# Reshaping a minibinder against a Rhizobium acetyltransferase

A phenylalanine on one of the target's helices offers its ring to both the first helix and the tail of a 63-residue minibinder. The target is a GNAT superfamily N-acetyltransferase from Rhizobium.

Target sequence: MKPASPDDLERVATLTAAAYRPYTELFGAPPIPVTEDYMPRIERGEVWLREVGGETAGLMVVERHSNHLMLFSIAVSPAFQGGGHGLAMLHWLEGKAREWAQPEIRLYTQRPDGTEHRALQRLRVSGNGSQAEPLSARMDARRHGETDRRSLSSCEMGRTT

Starting binder: MELSFEGNKIIVKDGDRVYELEFDPEEFSEEEIEQLKEKAKILFEKFPPDVFITNLAHLPILR

Folding the sequences together gives this model.
Amino acid sequence: MKPASPDDLERVATLTAAAYRPYTELFGAPPIPVTEDYMPRIERGEVWLREVGGETAGLMVVERHSNHLMLFSIAVSPAFQGGGHGLAMLHWLEGKAREWAQPEIRLYTQRPDGTEHRALQRLRVSGNGSQAEPLSARMDARRHGETDRRSLSSCEMGRTT
Amino acid sequence: MELSFEGNKIIVKDGDRVYELEFDPEEFSEEEIEQLKEKAKILFEKFPPDVFITNLAHLPILR
């Protein structure tokens, strides 16, 4: 991932609108990222590009707060959808939360009254393998009752394809 | 990739990784949480895994 520059403004806006078009059609309104003015976010270093072979495969817009990261937007270019780029960008964000010592990642939920309502969503990540301490374990020092994250993360994910 | 639900959580398993979206019951009603779970099912059925996971960040609550 690399930070976007002001020269990338049109590309950021165009990719975002294109990536969310099926969402807009499905739910009858564009999500907030589609109508955002990205120049201030680019100037703050909040916009990150995933480049593959000289093309922009996707982007993330990440706000750095004192005790959390806010994932404002994550989008995969339609030409690159189905190639695992969205998951790769989430993996990168997990690494940034650790690097920046942020205990949690938060998300938005949009409510039907037409206003954005900030809702407490926590993105927690746990797993076996290459991560000795998953992001969600660092971001949540308190346990869910008596639940041990190690036992929860032993399941294999799969969908019939 | 596998989608599941537990109480106030939407759970996505992808290989060895588990992504949990937790909705605070003080911020979300039971009806809102159930609506969000239904939207997640719709997205999971309509989109490839790496698009599905990006759309979870913006689940809408509808009237």

All structures and outcomes here are computed, and none comes from an experiment. Each design is built on and compared with the baseline, the best binder so far.

## E32->Y / I42->E

This pair of changes is predicted to be damaging. In the binder's first helix, position 32 trades a salt bridge with target R111 for packing against P112, while position 42 loses its hydrophobic contact with target L26. Either loss could be responsible, and the starting binder remains the baseline.

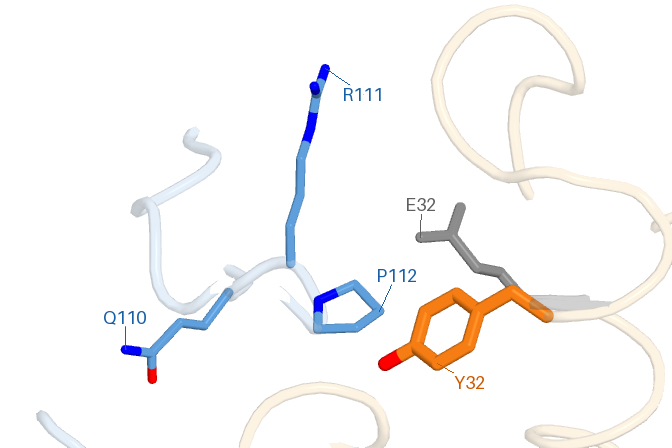
E32->Y beside target Q110, R111 and P112, with the old side chain gray, the new one orange and target residues blue. Dashes in these pictures mark polar contacts in a single prediction; the text goes by what most predictions agree on, which may be fewer bonds.

## H58->Q

Predicted binding is stronger with H58->Q. In the binder's second helix, histidine sits among target Y20, Y23 and P33. Glutamine keeps these neighbours and a hydrogen bond to the target's F72 backbone, gives up one to Y20, and reaches P31 and Q110. Its flexible amide hydrogen-bonds to Q110, and binder L59 gains a backbone bond there too, which may explain the improvement. Q58 is carried forward.

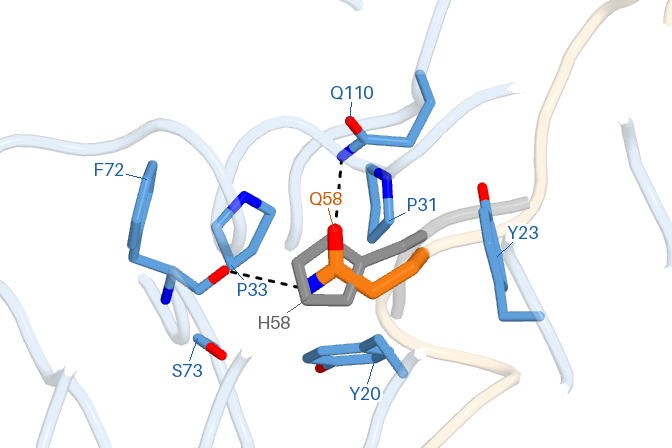
H58->Q among target Y20, Y23, P31, P33, F72 and Q110.

## T54->S

T54->S weakens predicted binding. This second-helix threonine rests against target I74, whereas serine, lacking the methyl group, hydrogen-bonds to that residue's backbone. Binder Q58 also stops packing against target Q110. The exchange appears unfavorable in this setting, and the baseline keeps threonine.

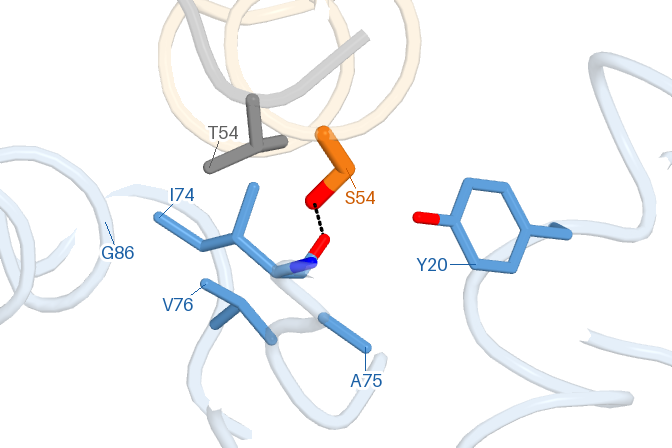
T54->S near target Y20, I74, A75 and V76.

## P60->I

P60->I is predicted to be damaging and is dropped. The proline in the binder's tail lies against target F27; isoleucine instead meets L107 and bonds through its backbone to T109. The binder shifts, and its Q58 loses hydrogen bonds to target F72 and Q110, a plausible source of the cost.

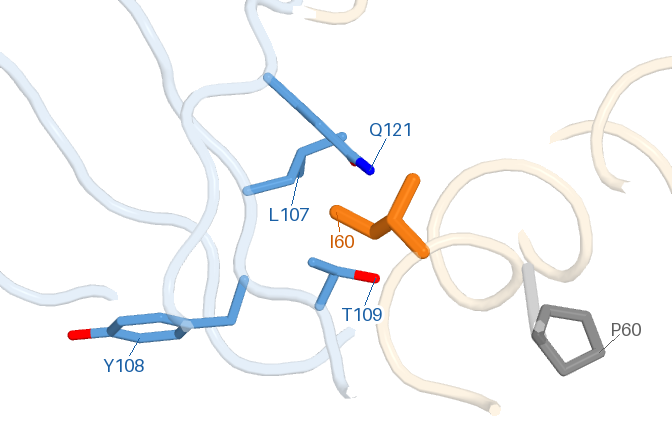
P60->I near target L107, Y108 and T109, with the old binder laid onto the new pose.

## K39->Q / P60->R

Together, these changes are predicted to be advantageous. First-helix Q39 touches target F27 as lysine did, while position 60 leaves F27 for target Q110. The binder resettles, bringing its D14, L36 and D50 against target L87, T109 and V76 respectively, although its E32 salt bridge breaks. Neither change can be credited alone, and both enter the baseline.

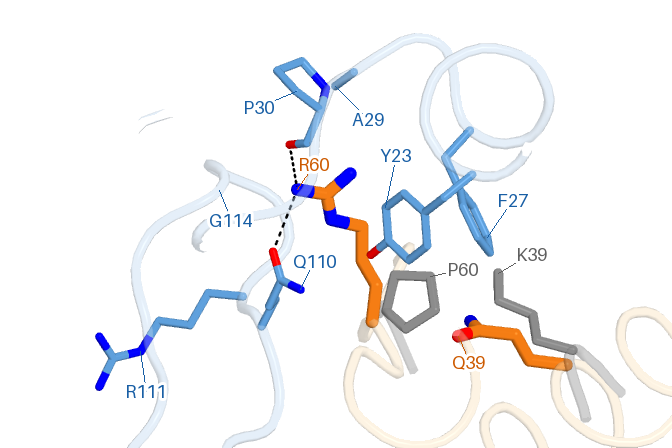
K39->Q / P60->R with target Y23, F27, Q110 and R111.

## R17->Q / E27->D

Predicted binding is about the same with this pair. On the binder's third strand, R17 hydrogen-bonds to target H91 and pairs with E94, whereas neutral glutamine only grazes the surface. Loop position 27 swaps contact with target A119 for a backbone bond to R111 as the pose moves. Gains may offset losses, and neither change is kept.

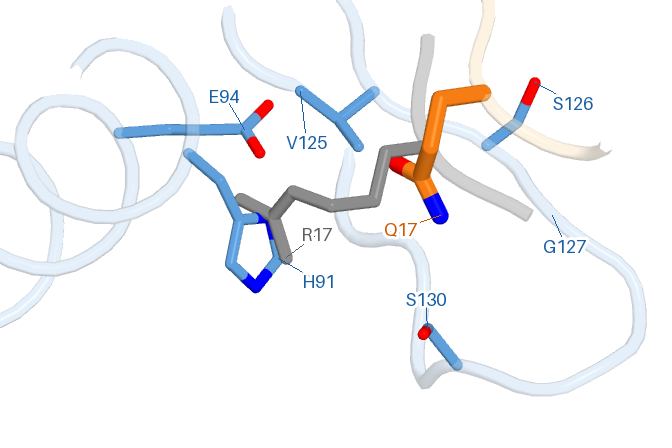
R17->Q beside target H91, E94, V125 and S126.

## R60->F

R60->F is predicted to be severely damaging. Phenylalanine keeps arginine's contact with target Q110 and adds Y23 and P31, which looks attractive locally. However, the binder shifts, and its D14, L36 and D50 lose their recently gained packing. The rigid ring may fit only at the expense of distant contacts, and R60 stays.

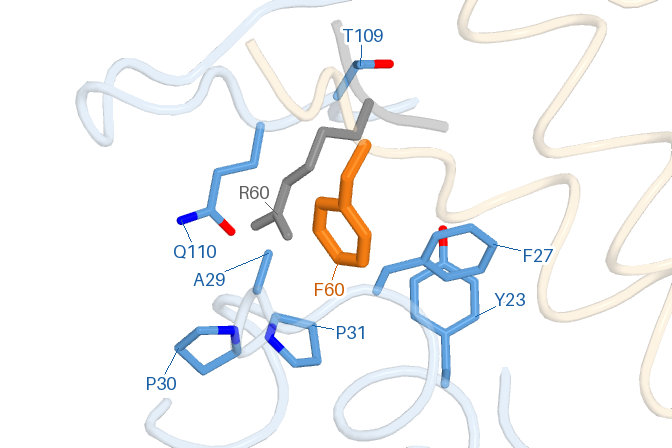
R60->F among target Y23, F27, P31 and Q110.

## Q58->H

Reverting with Q58->H gives weaker predicted binding. Histidine hydrogen-bonds to target Y20 and Y108 but lacks glutamine's bonds to Q110 and the F72 backbone. Glutamine is thus preferred in two backgrounds, perhaps because its amide better matches this pocket's geometry, and it remains.

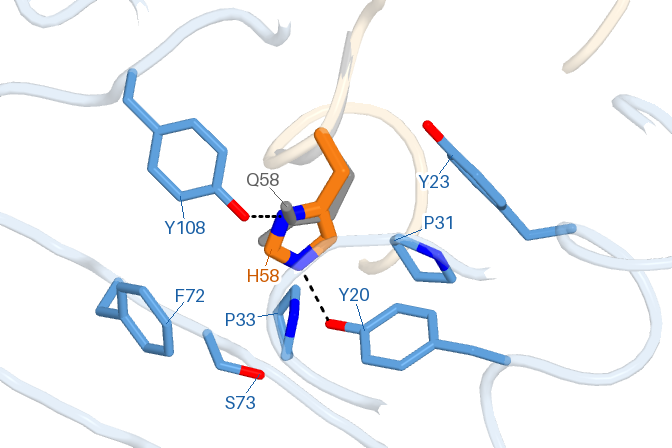
Q58->H among target Y20, Y23, F72 and Y108.

## F28->Y

F28->Y is predicted to be tolerated, without a gain. This binder loop residue stays against target T109, H117 and A119, and its new hydroxyl bonds to T109. Meanwhile the pose moves and binder D50 loses bonds to target G83 and G84, possibly cancelling the benefit. The baseline is unchanged.

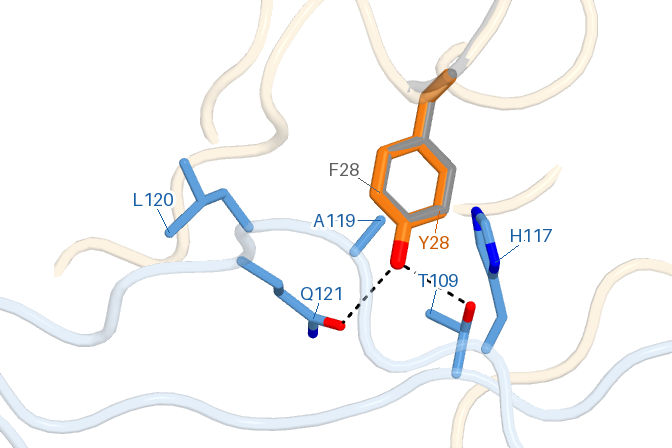
F28->Y near target T109, H117 and A119, with the old binder laid onto the new pose.

## K9->Q / T54->N

These changes leave predicted binding roughly level. Binder position 9, on the second strand, has no lasting target contact in either form. Asparagine at 54 gives up packing against target I74, but its amide bonds to the backbones of A19 and V76. The pair is not carried forward.

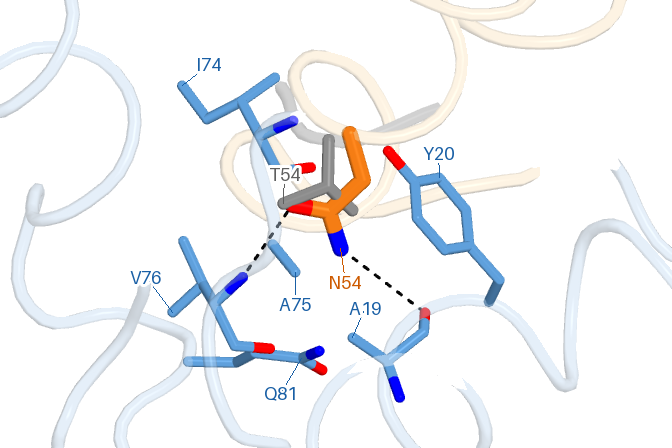
T54->N near target A19, Y20, I74 and V76.

## I53->A

Predicted binding is weaker after I53->A. From the binder's second helix, isoleucine reaches a hydrophobic patch formed by target G86, L87 and L90. Alanine makes no lasting contact, probably because it is too short, so I53 is retained.

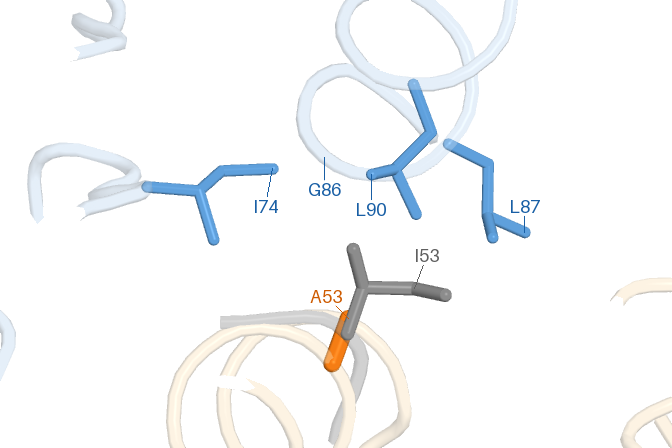
I53->A facing target I74, G86, L87 and L90.

## I53->V

I53->V is predicted to be tolerated. Valine loses target G86 but still touches L87 and L90 in a shifted pose. Set beside alanine, this suggests that covering the leucines is what matters. With no clear gain, the baseline stands.

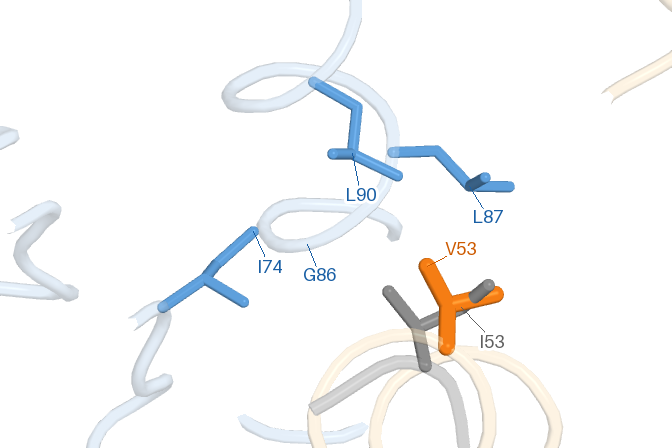
I53->V facing target I74, G86, L87 and L90.

## K13->R / D24->K

This pair makes little difference to predicted binding and is not adopted. Neither residue at second-strand position 13 engages the target steadily. Loop position 24 exchanges a backbone bond with target L120 for packing against it. It forms no salt bridge either way, which may be why reversing its charge is tolerated.

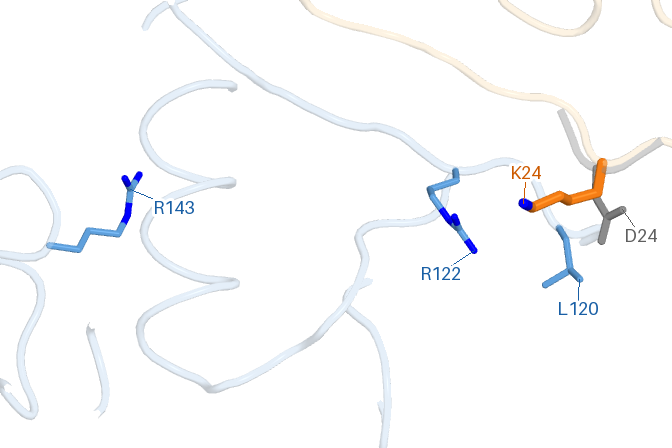
D24->K near target L120, R122 and R143.

## D50->N

Predicted binding is far weaker with D50->N. The aspartate, in the binder's second helix, hydrogen-bonds to the target backbone from G82 through G86, where a glycine-rich loop enters a helix. Such sites often cradle a negative charge with their backbone NH groups. Asparagine, similar in size but neutral, loses all these bonds and touches only target Q81 as the binder moves. The charge therefore seems important, and D50 stays.

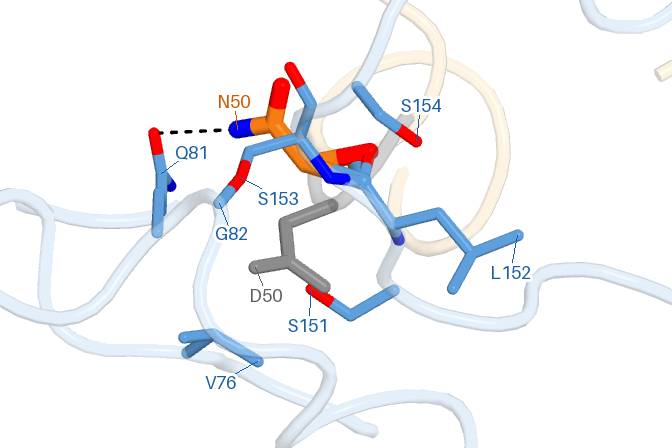
D50->N near target V76, Q81 and G82.

## D14->N

D14->N is predicted to be neutral. The aspartate on the binder's second strand leans on target L87, which asparagine merely brushes. That contact does not rely on charge and appears to contribute little. The baseline holds.

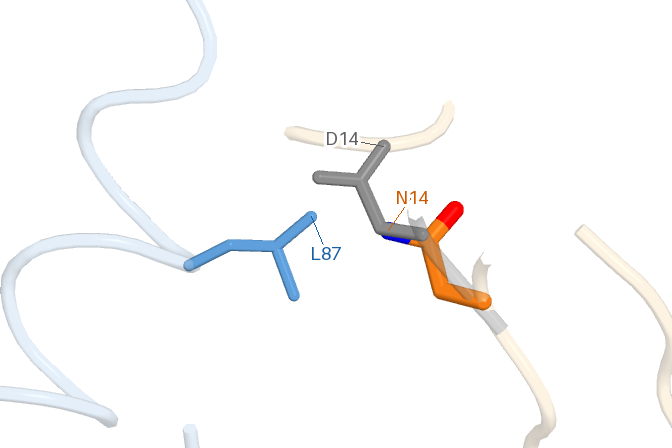
D14->N beside target L87.

## T54->S with Q39 and R60 present

On this baseline, T54->S is predicted to be advantageous and is kept. Threonine packs against target Y20, I74 and A75; serine keeps Y20 and bonds to the I74 backbone. The binder shifts, restoring its E27 and E32 links to target R111 while losing backbone bonds to L120 and R122. Serine makes the same I74 bond in the earlier, unfavorable design, so that bond alone cannot explain the reversal. More likely, its effect depends on the pose available after K39->Q / P60->R.

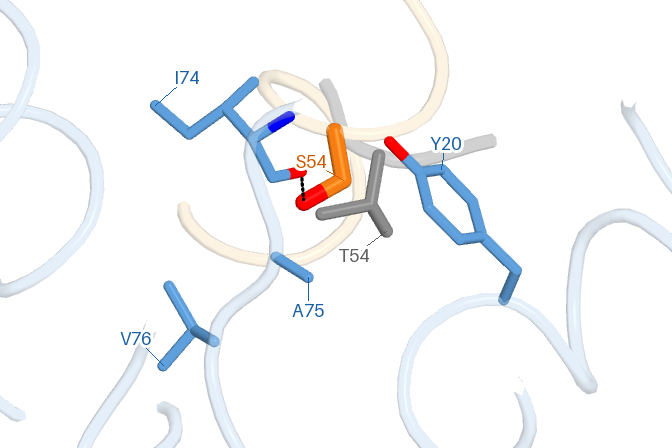
T54->S with target Y20, I74, A75 and V76.

## What this target wants from a binder

The best design carries K39->Q / T54->S / H58->Q / P60->R. Its interface is modelled with confidence, and its predicted binding is far stronger than the starting binder's.

Final binder: MELSFEGNKIIVKDGDRVYELEFDPEEFSEEEIEQLKEQAKILFEKFPPDVFISNLAQLRILR

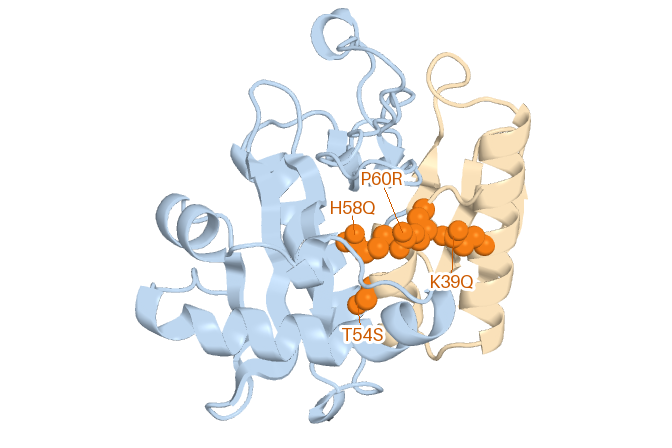
The final complex, with the target pale blue, the binder pale orange and side chains that differ from the start as orange spheres.

The predictions favor an interface anchored by the binder's second helix: negatively charged aspartate at 50 for the target's glycine-rich loop, a branched hydrophobic residue at 53 for target L87 and L90, and glutamine at 58 beside target Y20 and Y23. Serine at 54 is favored only in the background containing Q39 and R60, both of which end up against target F27.

They disfavor neutralizing binder D50, trimming I53 to alanine, restoring histidine at 58, placing isoleucine or phenylalanine at 60, and combining Y32 with E42. The changes tried at binder positions 9, 13, 14, 17, 24, 27 and 28 leave predicted binding about level. A new local contact is best judged alongside what happens across the rest of the interface.